# Side-chain changes in a minibinder against a CBM6 domain

The target was the CBM6 domain of a putative beta-glucuronidase from *Formosa agariphila*.

Target sequence: VDISAEEGVLTGAAKPSREAHRFKGSGFVDFKGGEGSITWYQENDGEPGDYSIRFRYMHNNHGKLHPMKLYVNDEYVRTIEFEPTGGWEKEWKFVPTIIVLQSGANNIKLETTGESGPFIDELFID

Starting binder sequence: MKGLIIEFSVDEKNAVKILIKNLKDAFGIELPEKIFEKVIKEFFKEAKKAKDGKKVSTQVQVKFDGKMYYFLARIRKENGKKSYTVFVLIN

Here is the predicted structure of the unmutated complex.
């Protein structure tokens, strides 16, 4: 399942953008303005348990990891770091992780940690 | 994407040896020992937050020879003993 970031609930400086290439769907989320968050709402038709997920992202701030806090169902899980991808135009990469989902309704949030974040295009749930 | 699950409840030095052996045995991957040392050091630093009945997790990423490796640890404490479940994720 793939879920567009710009169709989630955005807070703070997070905003939809189409000012890059090879994003999926109608756009991606841009954090140029500063701190913010993205919350995806996901209906899990499967069993509760571990799910592999990936974030599709891009940034070219050399020496920066743009850490973001990951929350699942309003509980902090861990901080995700985003290695530079080499560009700001089409150089999308994935960062994988594993989360625990319940059956039915879940929410998944990425939130900045005192600075801006990378461009975020999609959440993939495998 | 390749994945590997490793479980241990040992000290830092032995945890490094376990990671080295498991990645080599499972995938033929040989990363510099200092990379595993940094990963394990971060896991044990985060493990200080583990309390009875409360799980913590942390993910450390490294780049080597153009590839990204993600080491995710779930850490739990039971009867004063810390246990680690490590997921190795390779894009």
């Amino acid at each position: 399942v793939d879920i567009s970031a710009e169709e989630g609930v955005l807070t703070g400086a997070a905003k939809p953008s189409r000012e890059a290439h090879r994003f999926k769907g109608s756009g991606f989320v841009d954090f140029k303005g500063g701190e913010g968050s993205i919350t995806w709402y996901q209906e899990n038709d499967g069993e509760p348990g571990d799910y592999s997920i990936r974030f599709r992202y891009m940034h070219n701030n050399h020496g920066k990891l743009h850490p973001m806090k990951l929350y699942v169902n309003d509980e902090y899980v861990r901080t995700i770091e985003f290695e530079p991808t080499g560009g700001w135009e089409k150089e999308w990469k994935f960062v994988p992780t594993i989360i625990v989902l319940q059956s039915g309704a879940n929410n998944i949030k990425l939130e900045t940690t005192g600075e801006s974040g990378p461009f975020i295009d999609e959440l993939f749930i495998d | 994407m390749k994945g590997l699950i490793i479980e241990f409840s040992v000290d830092e030095k032995n945890a490094v040896k376990i990671l080295i052996k498991n990645l080599k045995d499972a995938f033929g991957i040989e990363l510099p020992e200092k990379i595993f040392e940094k990963v394990i050091k971060e896991f044990f630093k985060e493990a200080k937050k583990a309390k009875d009945g409360k799980k913590v997790s942390t993910q450390v990423q490294v780049k080597f020879d153009g590839k990204m490796y993600y080491f995710l640890a779930r850490i739990r404490k039971e009867n004063g003993k810390k246990s680690y479940t490590v997921f190795v994720l390779i894009n």

All structures and outcomes described here were computed, and no binding was measured.

## Tyrosine 70 to methionine

Changing binder tyrosine 70 to methionine ranked far worse than the starting design, which remained the running best. The tyrosine had rested against target Val95 and Pro96, whereas the variant could not be placed reliably. Aromatic rings often pack well on proline, and a flexible methionine may have been a poor substitute.

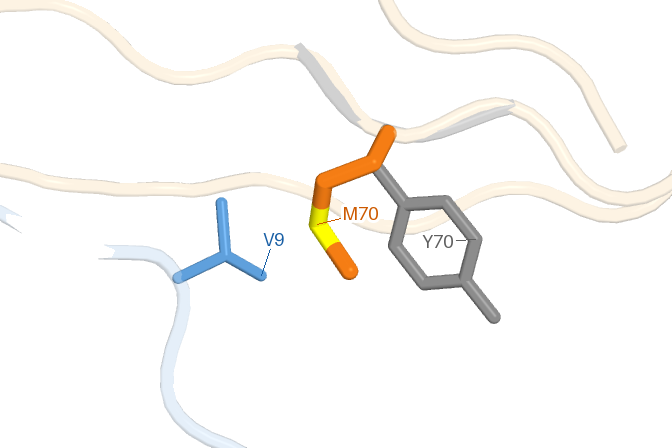
Tyrosine 70 (gray) to methionine (orange), with the old binder overlaid on the new pose and target Val9 in blue. In every panel, a dashed line is a polar contact in that particular model; the text goes by what most predictions agree on, which may be fewer bonds.

## Glycine 3 to threonine

The change of glycine 3 to threonine ranked slightly better and was carried forward. Neither residue made steady contact with the target. Threonine generally suits a strand better than glycine, so it may have supported the binder's first strand.

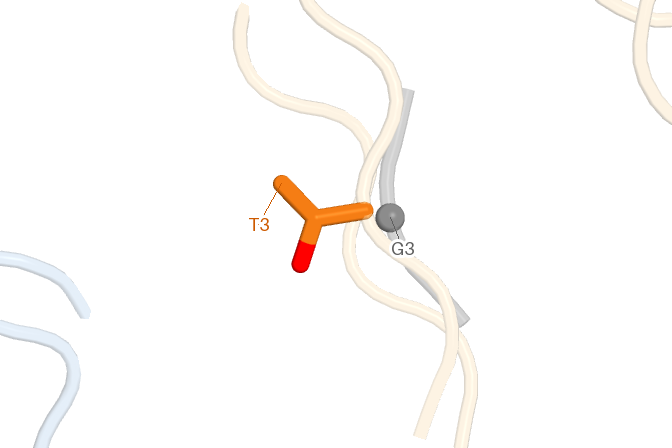
Glycine 3 to threonine, with no target residue near enough to draw.

## Glycine 28 to aspartate

Changing glycine 28 to aspartate was predicted to be tolerated, but brought no gain and was not kept. This loop position had no lasting target contact in either form. Elsewhere, binder Lys63 came near the like-charged target Lys93, at no evident cost.

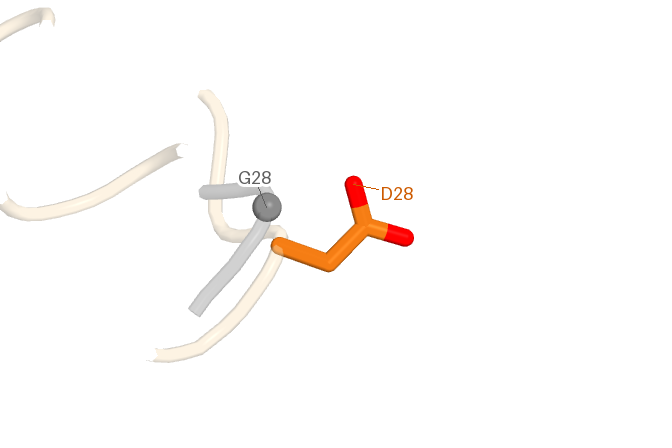
Glycine 28 to aspartate, with no target residue in range.

## Phenylalanine 43 to valine and glutamine 61 to asparagine

Together, phenylalanine 43 to valine and glutamine 61 to asparagine improved the modelled interface, and both entered the running best. Position 43, in the second helix, made no steady target contact. On the second strand, Gln61 had packed against target Glu81, while the shorter Asn61 hydrogen-bonded to that residue's backbone. Binder Tyr70 also gained a hydrogen bond to the backbone of target Phe94. These bonds offered a plausible explanation, although neither change was tested alone.

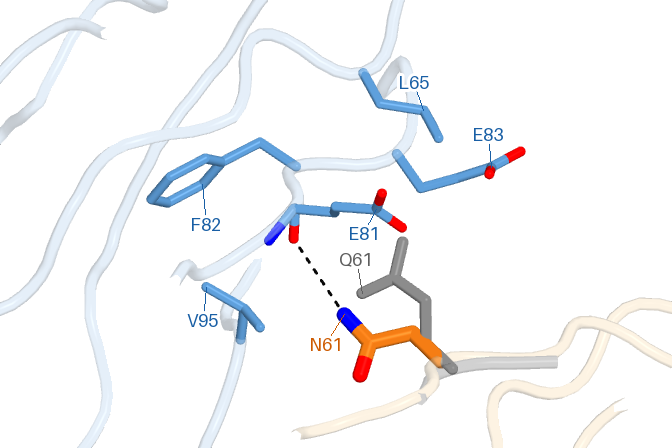
Glutamine 61 to asparagine, with target Leu65, Glu81, Phe82, Glu83 and Val95.

## Methionine 1 to isoleucine

Changing methionine 1 to isoleucine was predicted to be highly damaging, so methionine stayed. The terminal methionine had touched target Pro96; isoleucine also reached target Arg54, and binder Phe87 met target Asp50. However, binder Ser57 lost its hydrogen bonds to target Arg78 and the Val77 backbone, and binder Asn61 lost its bond to target Glu81. The binder may have shifted, gaining local packing at the expense of its second strand.

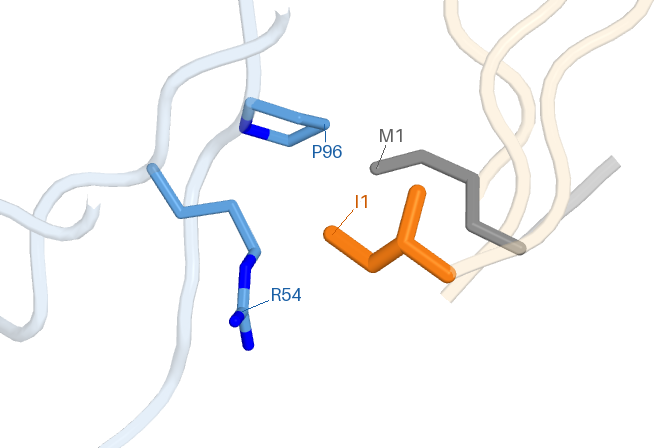
Methionine 1 to isoleucine, beside target Arg54 and Pro96.

## Asparagine 22 to serine and threonine 58 to isoleucine

The variant combining asparagine 22 to serine with threonine 58 to isoleucine ranked better and became the running best. Position 22, in the first helix, had no steady target partner, and position 58, on the second strand, only grazed target Arg78 before and after. The contacts did not explain the gain.

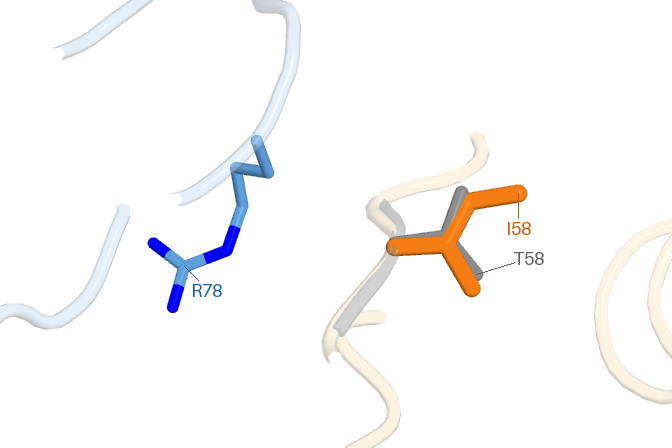
Threonine 58 to isoleucine, near target Arg78.

## Methionine 68 to arginine

With the change of methionine 68 to arginine, the binder was predicted to bind more weakly, and the variant was dropped. Met68, on the third strand, had lain against target Glu83. Arginine instead hydrogen-bonded to target Tyr57 and the backbone of target Pro84. Those bonds perhaps failed to repay the loss of the Glu83 contact and the cost of restraining a long, charged side chain.

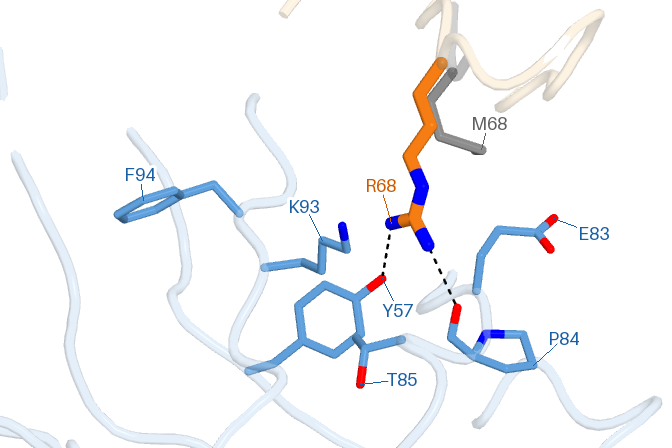
Methionine 68 to arginine, among target residues including Tyr57, Glu83 and Pro84.

## Serine 57 to tyrosine and tyrosine 70 to tryptophan

Changing serine 57 to tyrosine and tyrosine 70 to tryptophan ranked far worse, and neither was retained. Binder Ser57 had hydrogen-bonded to target Val77 and Arg78, and binder Tyr70 had covered target Val95 and Pro96. No dependable arrangement of the complex emerged for the variant. Either larger side chain could have crowded the interface, but their effects could not be separated.

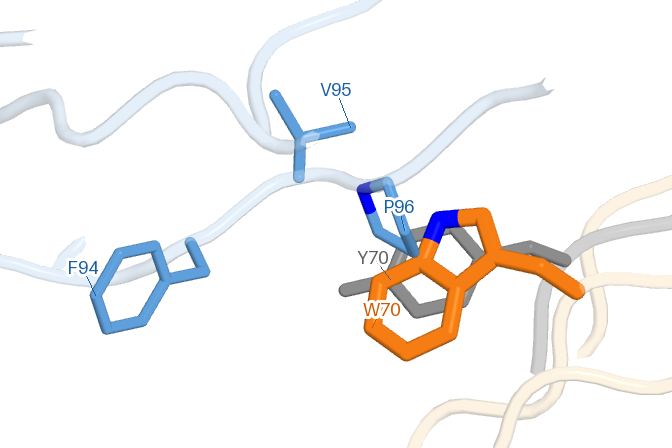
Tyrosine 70 to tryptophan, with target Phe94, Val95 and Pro96.

## Asparagine 91 to leucine

The change of asparagine 91 to leucine was predicted to tighten binding and was adopted. At the binder's C-terminus, asparagine had only brushed target Phe94, whereas leucine packed against target Arg54, Phe94 and Pro96. Two rings and the hydrocarbon stem of an arginine can form a largely nonpolar patch, which probably suited leucine better than a polar amide.

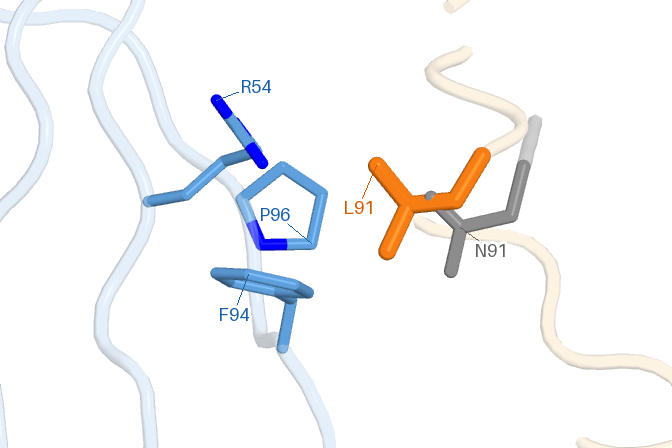
Asparagine 91 to leucine, beside target Arg54, Phe94 and Pro96.

## Leucine 72 to isoleucine

Changing leucine 72 to isoleucine ranked slightly better, giving a new running best. On the third strand, leucine had contacted target Arg78 and Ile98; isoleucine kept only Arg78. Binder Ser57 gained packing against that arginine but lost its bond to the target Val77 backbone, and binder Met1 left target Pro96. These contacts did not readily explain the small gain, which may have reflected isoleucine's preference for strands.

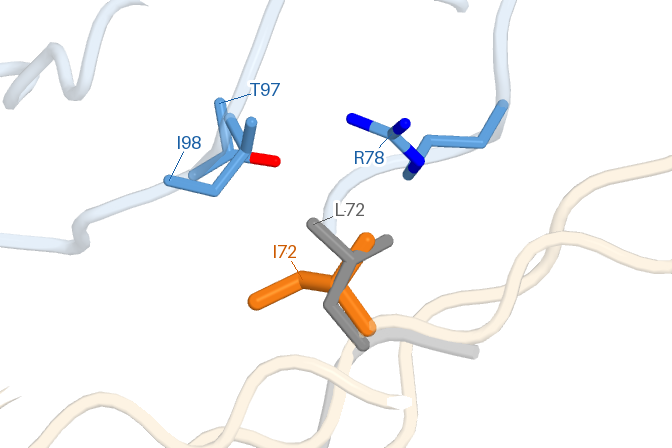
Leucine 72 to isoleucine, with target Arg78, Thr97 and Ile98.

## Isoleucine 72 to glutamine

On changing isoleucine 72 to glutamine, the modelled interface deteriorated, so isoleucine was retained. Glutamine preserved the packing against target Arg78, added packing against target Ile98, and hydrogen-bonded to target Arg78, Thr97 and the Ile98 backbone. Binder Lys63 and Arg74 also gained contacts, while binder Leu91 lost target Arg54. An amide gives up bonds to water on entering an interface, which may be why a richer set of contacts did not help.

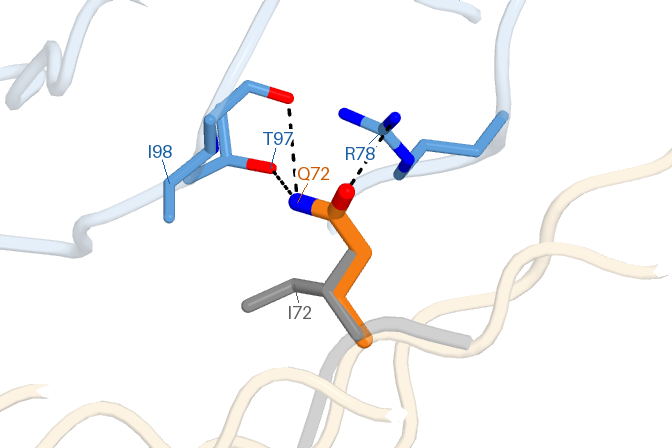
Isoleucine 72 to glutamine, with target Arg78, Thr97 and Ile98.

## Methionine 68 to asparagine

Changing methionine 68 to asparagine left the ranking about level, and the running best kept methionine. A hydrogen bond to target Glu83 replaced the packing against it, and binder Lys55 gained a salt bridge to target Glu75. Either way of meeting Glu83 appeared acceptable.

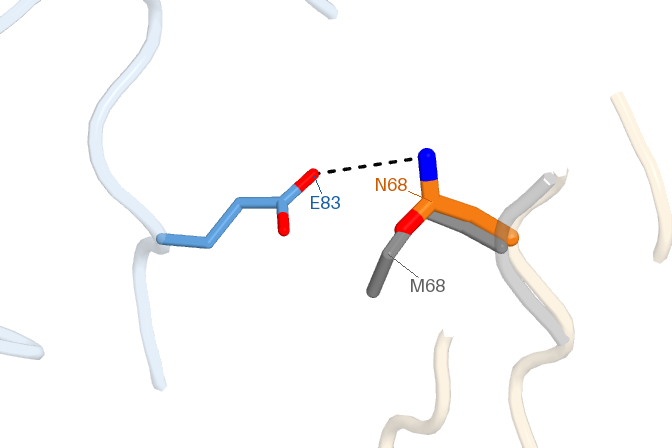
Methionine 68 to asparagine, beside target Glu83.

## Methionine 68 to tyrosine and phenylalanine 87 to isoleucine

The pairing of methionine 68 to tyrosine with phenylalanine 87 to isoleucine was predicted to be damaging and was set aside. Position 68 still met target Glu83, and position 87, on the fourth strand, still met target Ile98. Binder Ile72 now touched Ile98 too, but binder Leu91 parted from target Arg54. The new shapes may have fitted less well, though neither change could be blamed individually.

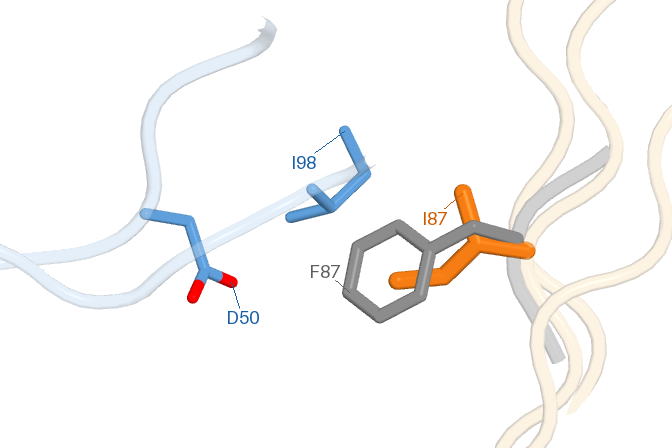
Phenylalanine 87 to isoleucine, with target Asp50 and Ile98.

## Glutamate 7 to lysine and valine 43 to phenylalanine

Combining glutamate 7 to lysine with valine 43 to phenylalanine was predicted to be neutral, leaving the running best unchanged. Neither the first-strand position nor the helical one steadily touched the target, although binder Ile72 gained contact with target Ile98. That Phe43 could return without evident cost suggested, but did not prove, that Asn61 had driven the gain in the earlier pair.

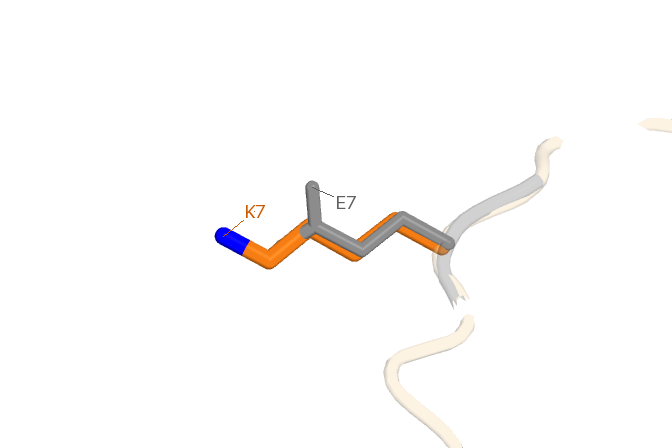
Glutamate 7 to lysine, with no target residue close enough to show.

## Asparagine 61 to tyrosine and isoleucine 72 to glycine

Changing asparagine 61 to tyrosine and isoleucine 72 to glycine ranked far worse, and both were discarded. Asn61 had bonded to the backbone of target Glu81, and Ile72 had leaned on target Arg78; the variant's position on the target was too uncertain to assign contacts. A bulky ring at 61, or lost packing and a loosened strand at 72, could each have contributed.

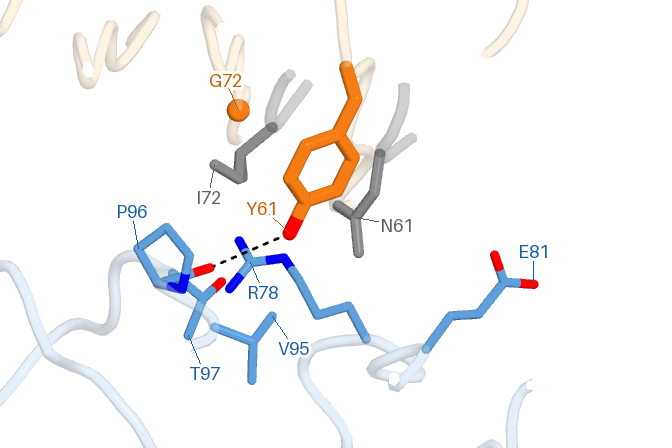
Asparagine 61 to tyrosine and isoleucine 72 to glycine, with target Arg78, Glu81, Val95, Pro96 and Thr97.

## Phenylalanine 87 to lysine

The change of phenylalanine 87 to lysine was predicted to weaken binding and was not carried forward. Both side chains contacted target Ile98. Binder Gln59 and Ile72 gained packing against target Arg78 and Ile98, respectively, while binder Leu91 again lost target Arg54. A flexible, charged chain was probably a poorer partner for the nonpolar Ile98 than an aromatic ring.

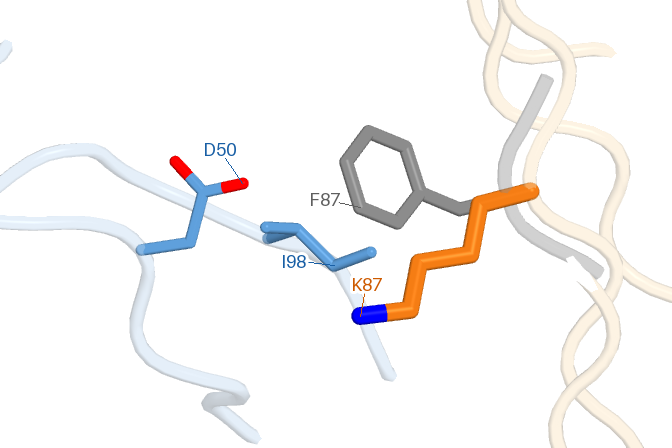
Phenylalanine 87 to lysine, near target Asp50 and Ile98.

## Arginine 74 to lysine

Changing arginine 74 to lysine ranked worse, so arginine stayed on the third strand. Lysine kept the salt bridge to target Asp50 and avoided arginine's close approach to the like-charged target Arg78. Binder Ser57 regained its bond to the target Val77 backbone but stopped packing against Arg78. The contacts gave no clear cause, though arginine's broader charged group may have paired better with aspartate.

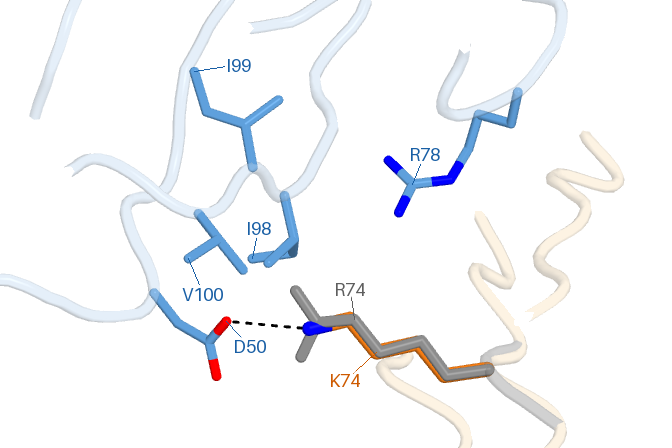
Arginine 74 to lysine, with target Asp50, Arg78, Ile98, Ile99 and Val100.

## The resulting design

The best design overall had this sequence: MKTLIIEFSVDEKNAVKILIKSLKDAFGIELPEKIFEKVIKEVFKEAKKAKDGKKVSIQVNVKFDGKMYYFIARIRKENGKKSYTVFVLIL

It carried Thr3, Ser22, Val43, Ile58, Asn61, Ile72 and Leu91, ranked far better than the start, and had a confidently predicted interface.

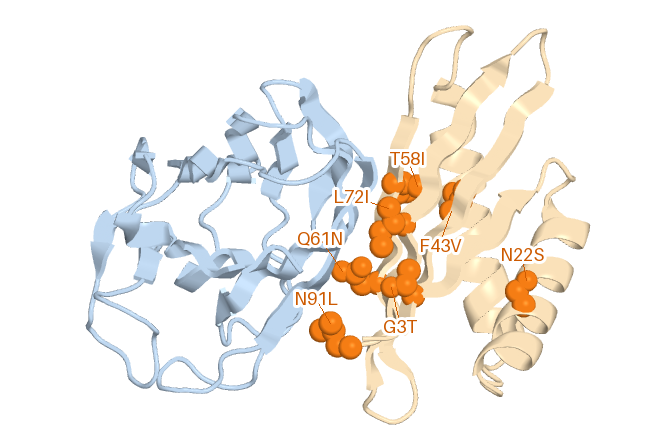
The whole final complex, with the target pale blue, the binder pale orange and side chains that differ from the start as orange spheres.

## What the target asked of a binder

The predictions favored nonpolar packing along the target strand from Phe94 to Ile98, supplied by binder Tyr70, Phe87, Leu89 and Leu91. They preferred aromatic rings at 70 and 87, leucine over asparagine at 91, and a branched hydrocarbon at 72 against target Arg78. Around this core, binder Ser57 hydrogen-bonded to target Arg78, binder Gln59 to target Thr97 and the Pro96 backbone, and the short amide of binder Asn61 to the target Glu81 backbone. Arginine at 74 was the preferred partner for target Asp50, while methionine or asparagine at 68 served beside target Glu83. Binder Gln59 and Leu89 were never varied.

The predictions disfavored methionine at binder position 70, isoleucine at 1, arginine at 68, glutamine at 72, and lysine at 74 or 87. Larger rings at 57, 61 and 70, glycine at 72, tyrosine at 68 and isoleucine at 87 also warranted caution, although they appeared only in paired changes. Overall, matching a side chain's shape and polarity to its patch of target seemed a better guide than adding contacts.